# Fitting a nanobody to a Pvc16 N-terminal domain-containing protein

Our target was a bacterial Pvc16 N-terminal domain-containing protein: MANYRAIAATSTALAGLLRDRYPRDEFGAGLDISLYQARDFESPMQDGFSIYLFRVAVNGAMRNLTLRRSPDGRRYRPSLPLDLHYMITPWAQDSERQQRMLGWVMRLMEDTSVLSAGHLNHYMPETDTFGAQEGIEVVCDPLSLNDYLTLWDRLRRLPSSATYALRMVLIDSDVSVDDGTAVQSRRFEVHEALT

Our starting binder was a nanobody of 119 residues: EVQLVESGGGLVKPGGSLRLSCAASGFTFSDSTMAWFRQAPGKEREFVSKIFSWGQTRYADSVKGRFTISRDNAKNSLYLQMNSLRAEDTAVYYCARLEIVPLEEDKIWGQGTLVTVSS

Co-folded model of the target and the binder:
Amino acid sequence: MANYRAIAATSTALAGLLRDRYPRDEFGAGLDISLYQARDFESPMQDGFSIYLFRVAVNGAMRNLTLRRSPDGRRYRPSLPLDLHYMITPWAQDSERQQRMLGWVMRLMEDTSVLSAGHLNHYMPETDTFGAQEGIEVVCDPLSLNDYLTLWDRLRRLPSSATYALRMVLIDSDVSVDDGTAVQSRRFEVHEALT
Amino acid sequence: EVQLVESGGGLVKPGGSLRLSCAASGFTFSDSTMAWFRQAPGKEREFVSKIFSWGQTRYADSVKGRFTISRDNAKNSLYLQMNSLRAEDTAVYYCARLEIVPLEEDKIWGQGTLVTVSS
Repeated sequence: MANYRAIAATSTALAGLLRDRYPRDEFGAGLDISLYQARDFESPMQDGFSIYLFRVAVNGAMRNLTLRRSPDGRRYRPSLPLDLHYMITPWAQDSERQQRMLGWVMRLMEDTSVLSAGHLNHYMPETDTFGAQEGIEVVCDPLSLNDYLTLWDRLRRLPSSATYALRMVLIDSDVSVDDGTAVQSRRFEVHEALT
Repeated sequence: EVQLVESGGGLVKPGGSLRLSCAASGFTFSDSTMAWFRQAPGKEREFVSKIFSWGQTRYADSVKGRFTISRDNAKNSLYLQMNSLRAEDTAVYYCARLEIVPLEEDKIWGQGTLVTVSS
């Protein structure tokens, strides 16, 4: 089950999807697909896609999730629902190539309206990092002009990019609520418990 | 038709090594994600290792550092080098092709090869 690692796992799966699907006969076998921090835009890759997680927001409409029941029958505090906001930037030596790459990735993301647990777990070491009922909605979420100009100014040399919200990424709690003085079961066995 | 044929299983003493092979046909091997799974008696089939078409690998924690997955795209072959074998590694090992289909990950299995680790 996904815990605090869910954000990194989602980013890893998104990078895996792009790496798996890009047409090698169109763009060549050597595209760089990397997760970026803000400083990476100072010395960007020459040919490939950067994936920049620029905002993490609590999904306010879904904050009232119910208690999570684990397979052992224990109840846990509700999962924290997040929306992850990514900017995907194609990098190329020439603007026409960059724009063809942008068109391709936008088509891919539009065709991938939901990332199922099977899709996400495919790129992870564990086959059950995401639970079987979990699905992450992929939505094109263009920045307002003002927000775009703010990022453009901050990031310098920002090529045309596409922005997406990956919605309902769940961070599960280890806090049990099965009695009025509940003790976190994972706190007592944290060295034995694995995710 | 897709075919996966494993070989290389056998009896080995603890601490020993084996190399498993999987011959693949009926699909474009170089574009596929390939994996090894294993099933011990009385247990469910479990993930061992996978290798993506671009060469990156993943391992279950129980085998990390001891097992090495590799592929030879020219021979349409998948390999698993198993070192420092333990009794708990005793299982039928399956070669698998992993494919993302709508809503799930599909798996196509070979017939399996038995590995027995005992003194």

The site on the target centred on a helical stretch carrying His119, His122 and Tyr123, followed by a loop from Met124 to Thr127. Ser116, in a strand, and Arg19 and Asp20, in another helical stretch, lay alongside. The nanobody met this surface with its three binding loops, CDR1 to CDR3, and part of its framework. Numbering ran sequentially along each chain, without an antibody scheme.

Every verdict on binding, like every structure, came from a computed prediction rather than a measurement. At each step, a script made changes to the best design so far, which we called the reference.

## 1. Four positions in CDR2

We began with alanine in place of Lys50, threonine in place of Phe52, arginine in place of Ser53 and leucine in place of Arg58. As far as predicted binding went, the set was severely detrimental.

Lys50 had hydrogen-bonded to the target's backbone at Asn121, His122 and Met124, and Arg58 to the backbone at Tyr123. Phe52 had rested against the target's His122 and Tyr123, while Ser53 made only glancing contact. The variant could not be placed reliably. Losing the lysine's amino group and the aromatic ring were plausible causes, though neither was isolated.

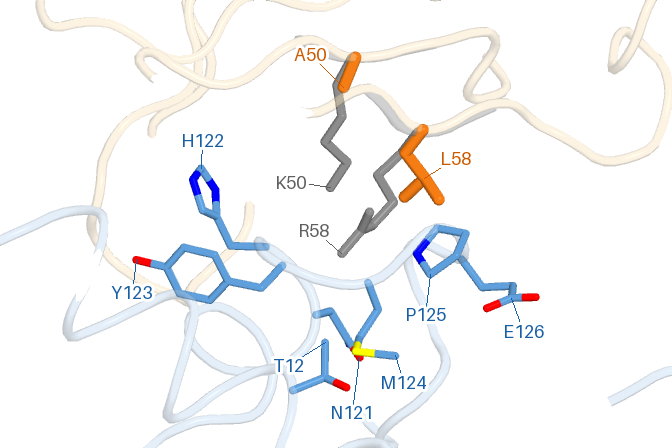
Leucine in place of Arg58 and alanine in place of Lys50, laid onto the earlier pose near target Asn121 to Pro125, with old side chains gray, new ones orange and target residues blue. In every panel, a dashed line is a polar contact in that particular model; some don't hold up in repeat predictions, and the text doesn't count them.

## 2. Positions 100 and 103

Next came leucine in place of Ile100 and threonine in place of Leu103, both in CDR3. The model suggested that they left affinity far lower than before.

Ile100 had nestled against the target's His119, His122 and Tyr123, and Leu103 had used its backbone to hydrogen-bond to the target's Ser116. With no dependable structure for the variant, this step alone could not tell us which change mattered.

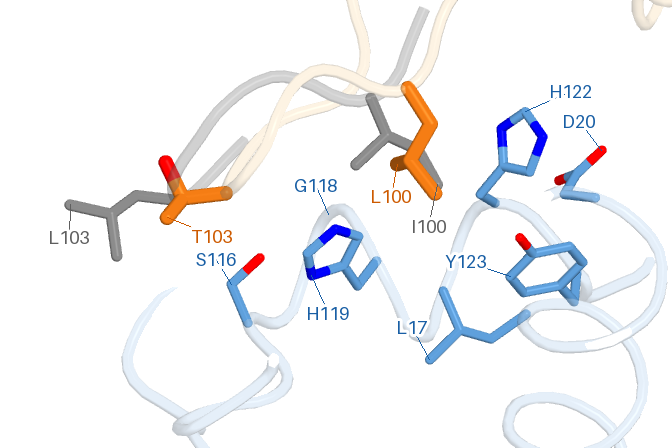
Leucine in place of Ile100 and threonine in place of Leu103, with target Ser116, His119, His122 and Tyr123.

## 3. Position 33

When aspartate was introduced in place of Thr33, the computed verdict for binding was severe impairment.

This CDR1 threonine had both touched and hydrogen-bonded to the target's His122. The new arrangement was uncertain, but aspartate offered a negative charge instead of a hydroxyl and a methyl group, and probably could not do both jobs.

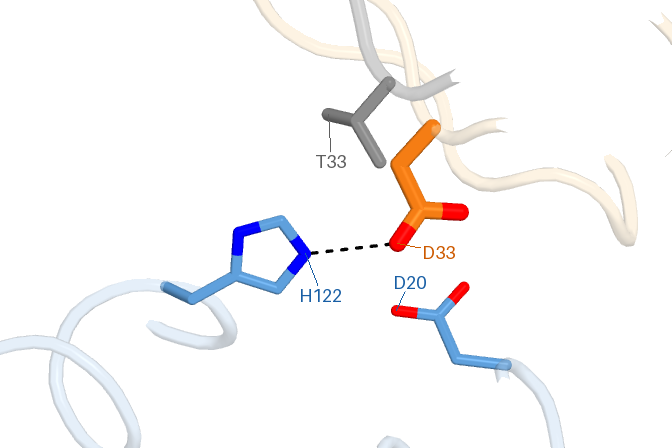
Aspartate in place of Thr33, with target Asp20 and His122.

## 4. Position 100

Judged against the reference, leucine in place of Ile100, this time alone, conferred improved predicted binding. This design became the reference.

Leucine met the same target residues: His119, His122 and Tyr123. Moving the side chain's branch outward by one carbon may have eased the fit. Elsewhere, the binder's Asp61 no longer sat close to the target's Glu126, another negative charge. Looking back, we could now suspect Thr103 in step 2, alone or in combination.

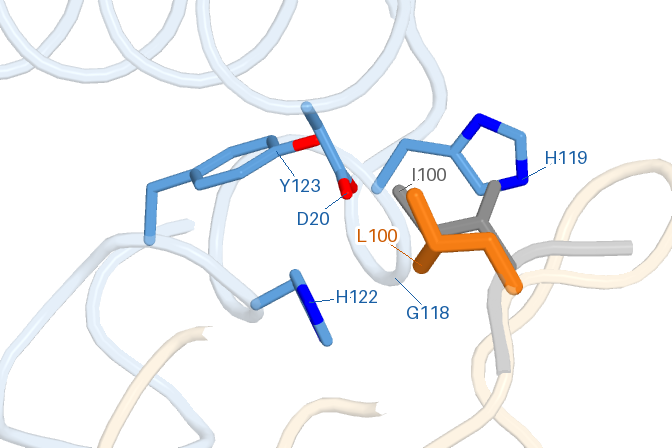
Leucine in place of Ile100, with target His119, His122 and Tyr123.

## 5. Position 58

For modelled binding, lysine in place of Arg58 was essentially neutral, so the reference stood.

Arginine had hydrogen-bonded to the backbone of the target's Tyr123 and lain against Met124 and Pro125. Lysine kept only the Pro125 contact, and the binder's Asp61 again approached the target's Glu126. Apparently neither that hydrogen bond nor that charge pairing was decisive.

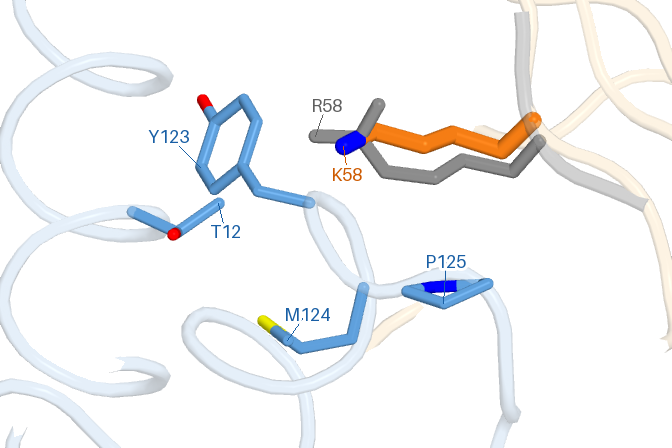
Lysine in place of Arg58, with target Tyr123, Met124 and Pro125.

## 6. Positions 58, 59, 98 and 105

Here we had tyrosine in place of Arg58, phenylalanine in place of Tyr59, tryptophan in place of Leu98 and arginine in place of Glu105. The model put affinity far below that of the reference.

Tyr59 and Leu98 had only brushed the target, whereas Arg58 had lain along its loop and Glu105 had hydrogen-bonded to its His122. No trustworthy complex emerged. Either the added bulk or the charge reversal at 105 could have been responsible.

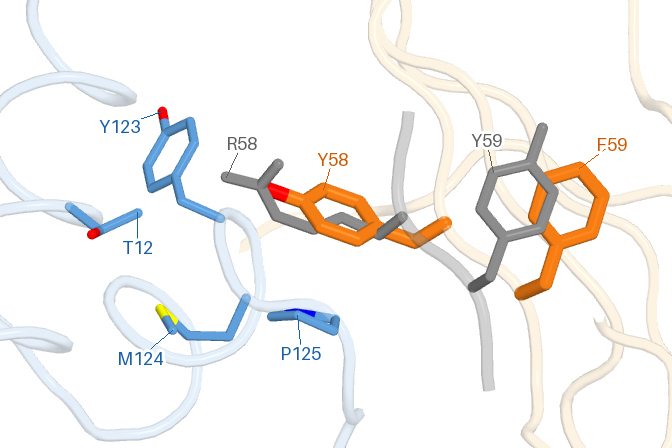
Tyrosine in place of Arg58 and phenylalanine in place of Tyr59, with target Tyr123, Met124 and Pro125.

## 7. Positions 53 and 98

With proline in place of Ser53 and phenylalanine in place of Leu98, the predicted verdict was a large impairment of binding.

The old residues had merely grazed the target's Asp20 and His122, respectively, and the variant's placement was unclear, so contacts did not explain the loss. Proline might have distorted CDR2, or phenylalanine might have crowded its neighbours.

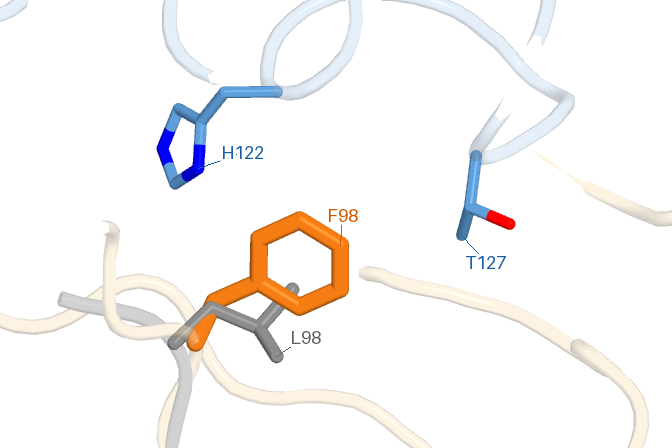
Phenylalanine in place of Leu98, laid onto the earlier pose, with target His122 and Thr127.

## 8. Positions 50, 58, 102 and 104

This step put valine in place of Lys50, tyrosine in place of Arg58, threonine in place of Pro102 and glutamine in place of Glu104. Compared with the reference, they conferred greatly diminished binding in the model.

Pro102 and Glu104 had scarcely reached the target, but Lys50 and Arg58 had both hydrogen-bonded to its backbone. We had no firm new structure, although valine's side chain could not have made lysine's bonds. That made position 50 a suspect again, without proving the case.

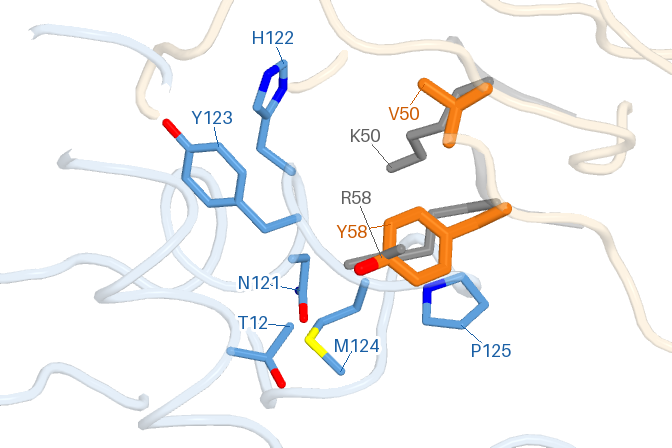
Tyrosine in place of Arg58 and valine in place of Lys50, laid onto the earlier pose near target Asn121 to Pro125.

## 9. Positions 52 and 100

Then came asparagine in place of Phe52 and tyrosine in place of Leu100. Where predicted binding was concerned, the pair was highly detrimental.

Both old side chains had leaned on the target's His122 and Tyr123, and the variant found no convincing position. One change removed a nonpolar ring and the other added a bulky one, so either could have spoiled that shared fit.

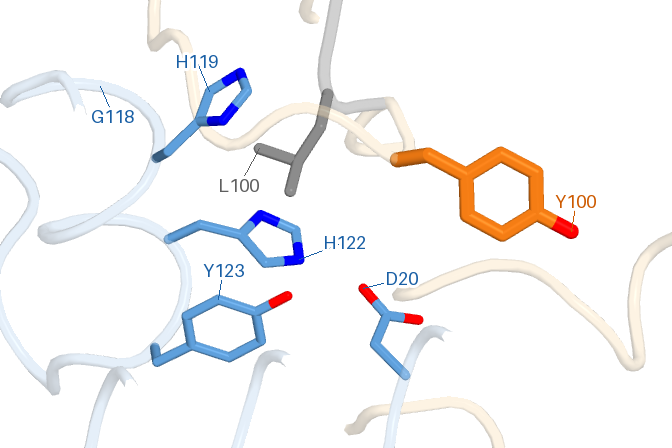
Tyrosine in place of Leu100, laid onto the earlier pose, with target His119, His122 and Tyr123.

## 10. Position 100 again

The model suggested that phenylalanine in place of Leu100, by itself, left affinity much lower than before.

Leucine's contacts with the target's His119, His122 and Tyr123 gave way to an uncertain arrangement. Since both side chains were hydrophobic, the likely issue was shape: a broad, rigid ring seemed unsuited to a spot that accepted leucine and isoleucine.

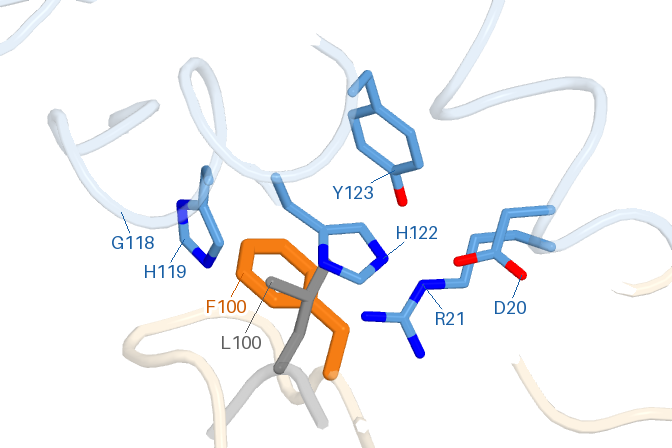
Phenylalanine in place of Leu100, with target His119, His122 and Tyr123.

## 11. Positions 100 and 105

When phenylalanine in place of Leu100 was joined by arginine in place of Glu105, the computed verdict was again severe impairment.

Both original residues had contacted the target's His122, and no reliable new contacts could be read. Arginine had not rescued the phenylalanine, but its own cost remained unknown.

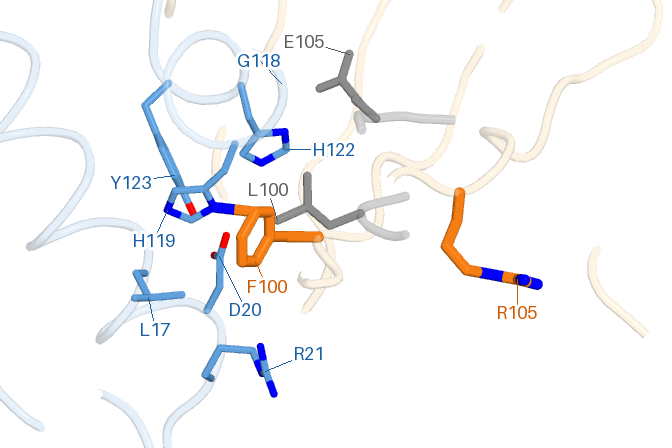
Phenylalanine in place of Leu100 and arginine in place of Glu105, with target Gly118, His119, His122 and Tyr123.

## 12. Position 54

Set against the reference, leucine in place of Trp54 gave sharply diminished predicted binding.

This CDR2 tryptophan had spanned the target's Gly16, Arg19 and Asp20 on one side and Tyr123 on the other. The variant's position was unresolved, but leucine was probably too small to bridge those helical stretches.

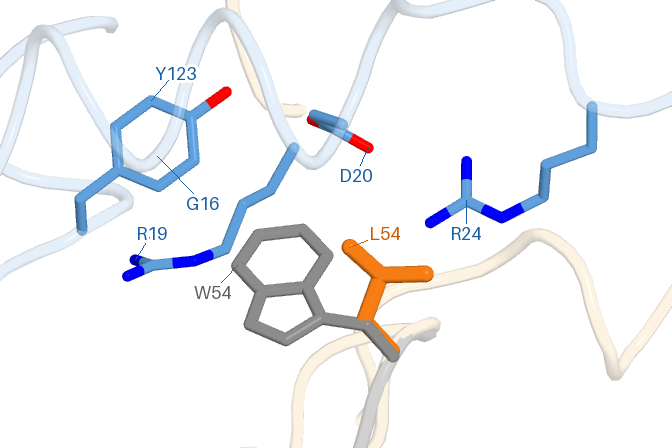
Leucine in place of Trp54, laid onto the earlier pose, with target Gly16, Arg19, Asp20 and Tyr123.

## 13. Position 105

In terms of expected binding, alanine in place of Glu105 was strongly detrimental.

Glutamate had pressed against the target's His122 and hydrogen-bonded to it. With only a methyl group there, the model could not settle on a complex. Because this change came alone, it suggested that glutamate's reach and carboxylate mattered in their own right.

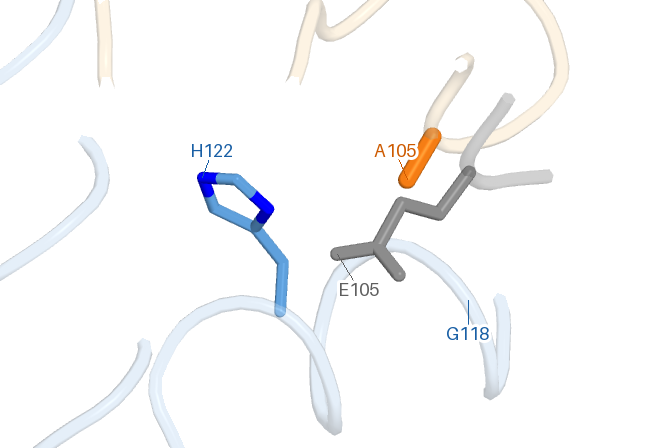
Alanine in place of Glu105, with target Gly118 and His122.

## 14. Positions 57 and 58

Next were alanine in place of Thr57 and leucine in place of Arg58. The model indicated higher affinity than before, and both changes entered the reference.

Position 57 had no lasting target contact before or after. Leucine gave up the hydrogen bond to the target's Tyr123 backbone but stayed against Met124 and Pro125. An uncharged side chain may have suited those nonpolar residues better, although alanine could have helped indirectly.

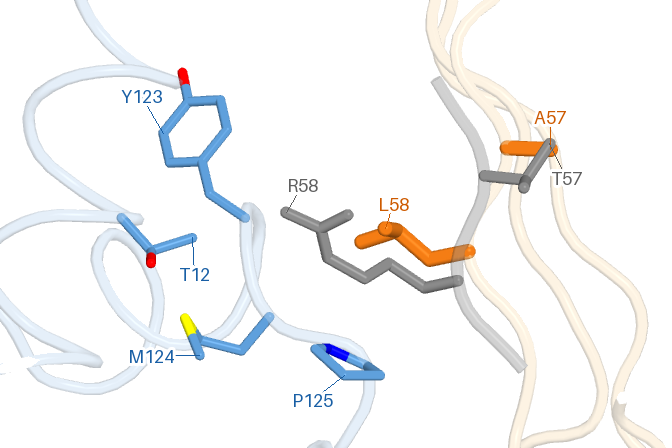
Leucine in place of Arg58 and alanine in place of Thr57, with target Tyr123, Met124 and Pro125.

## 15. Positions 52, 59, 100 and 104

This step brought glutamate in place of Phe52, proline in place of Tyr59, tryptophan in place of Leu100 and arginine in place of Glu104. With these introduced, the predicted verdict was a major impairment.

Phe52 and Leu100 had both rested on the target's Tyr123, while the other two were peripheral. The variant had no credible placement. A large ring at 100 echoed step 10, but a charge at 52 or a proline at 59 could also have hurt.

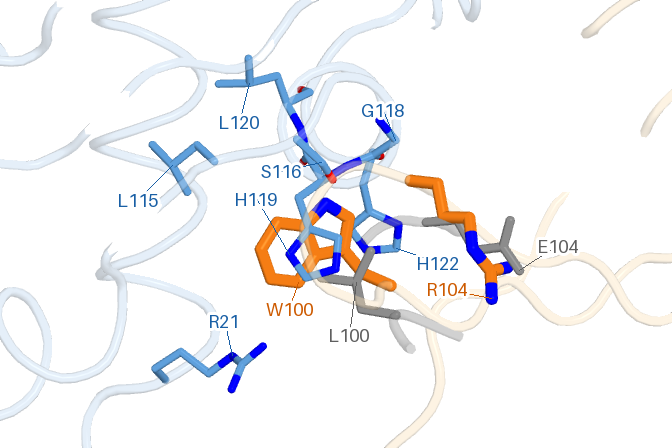
Tryptophan in place of Leu100 and arginine in place of Glu104, laid onto the earlier pose, with target Ser116, His119 and His122.

## 16. Four positions in CDR3

Here we had threonine in place of Val101, lysine in place of Leu103, aspartate in place of Glu104 and glutamate in place of Asp106. Judged against the reference, they conferred improved predicted binding, and all were kept.

Positions 101 and 103 retained their backbone hydrogen bonds to the target's His119 and Ser116, respectively. Position 104 still only skimmed the surface, and 106 still made no consistent contact. The contacts therefore did not explain the gain, and no single change could take the credit.

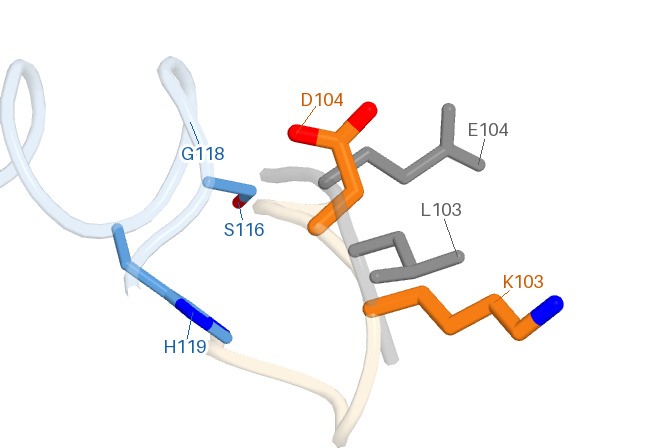
Lysine in place of Leu103 and aspartate in place of Glu104, with target Ser116, Gly118 and His119.

## What the target wanted

The best design overall came from step 16: EVQLVESGGGLVKPGGSLRLSCAASGFTFSDSTMAWFRQAPGKEREFVSKIFSWGQALYADSVKGRFTISRDNAKNSLYLQMNSLRAEDTAVYYCARLELTPKDEEKIWGQGTLVTVSS

It carried Ala57, Leu58, Leu100, Thr101, Lys103, Asp104 and Glu106. Its interface was modelled with confidence, and its predicted binding was far better than at the start.

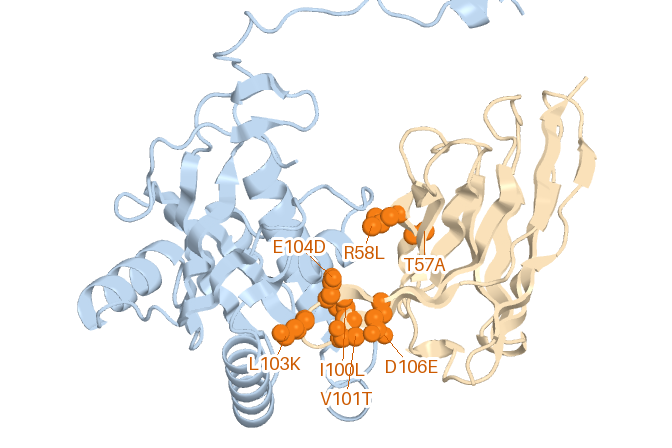
The whole final complex, with the target pale blue, the binder pale orange and side chains that differed from the start as orange spheres.

The predictions favored a binder that surrounded the target's His122 and Tyr123. Threonine at 33 and glutamate at 105 supplied hydrogen bonds to the histidine, leucine at 100 gave a compact nonpolar fit, and a broad tryptophan at 54 bridged the tyrosine to Arg19 and Asp20. Single changes supported each of those choices. The binder's Lys50, reaching the target's backbone, and its aromatic Phe52 also looked important, though they were only changed in combinations.

Along the target's loop, the favored design offered nonpolar side chains: Leu58 against Met124 and Pro125, and the untested framework residues Phe37 and Phe47 against Thr127. Binder positions 101 and 103 bonded through their backbones and accepted some polar replacements, although threonine at 103 remained suspect.

The predictions argued against aromatic rings at 100, aspartate at 33, and trimming Trp54 or Glu105. Above all, they favored keeping the hydrogen bonds around the target's His122 while refining the shape of the nonpolar side chains beside them.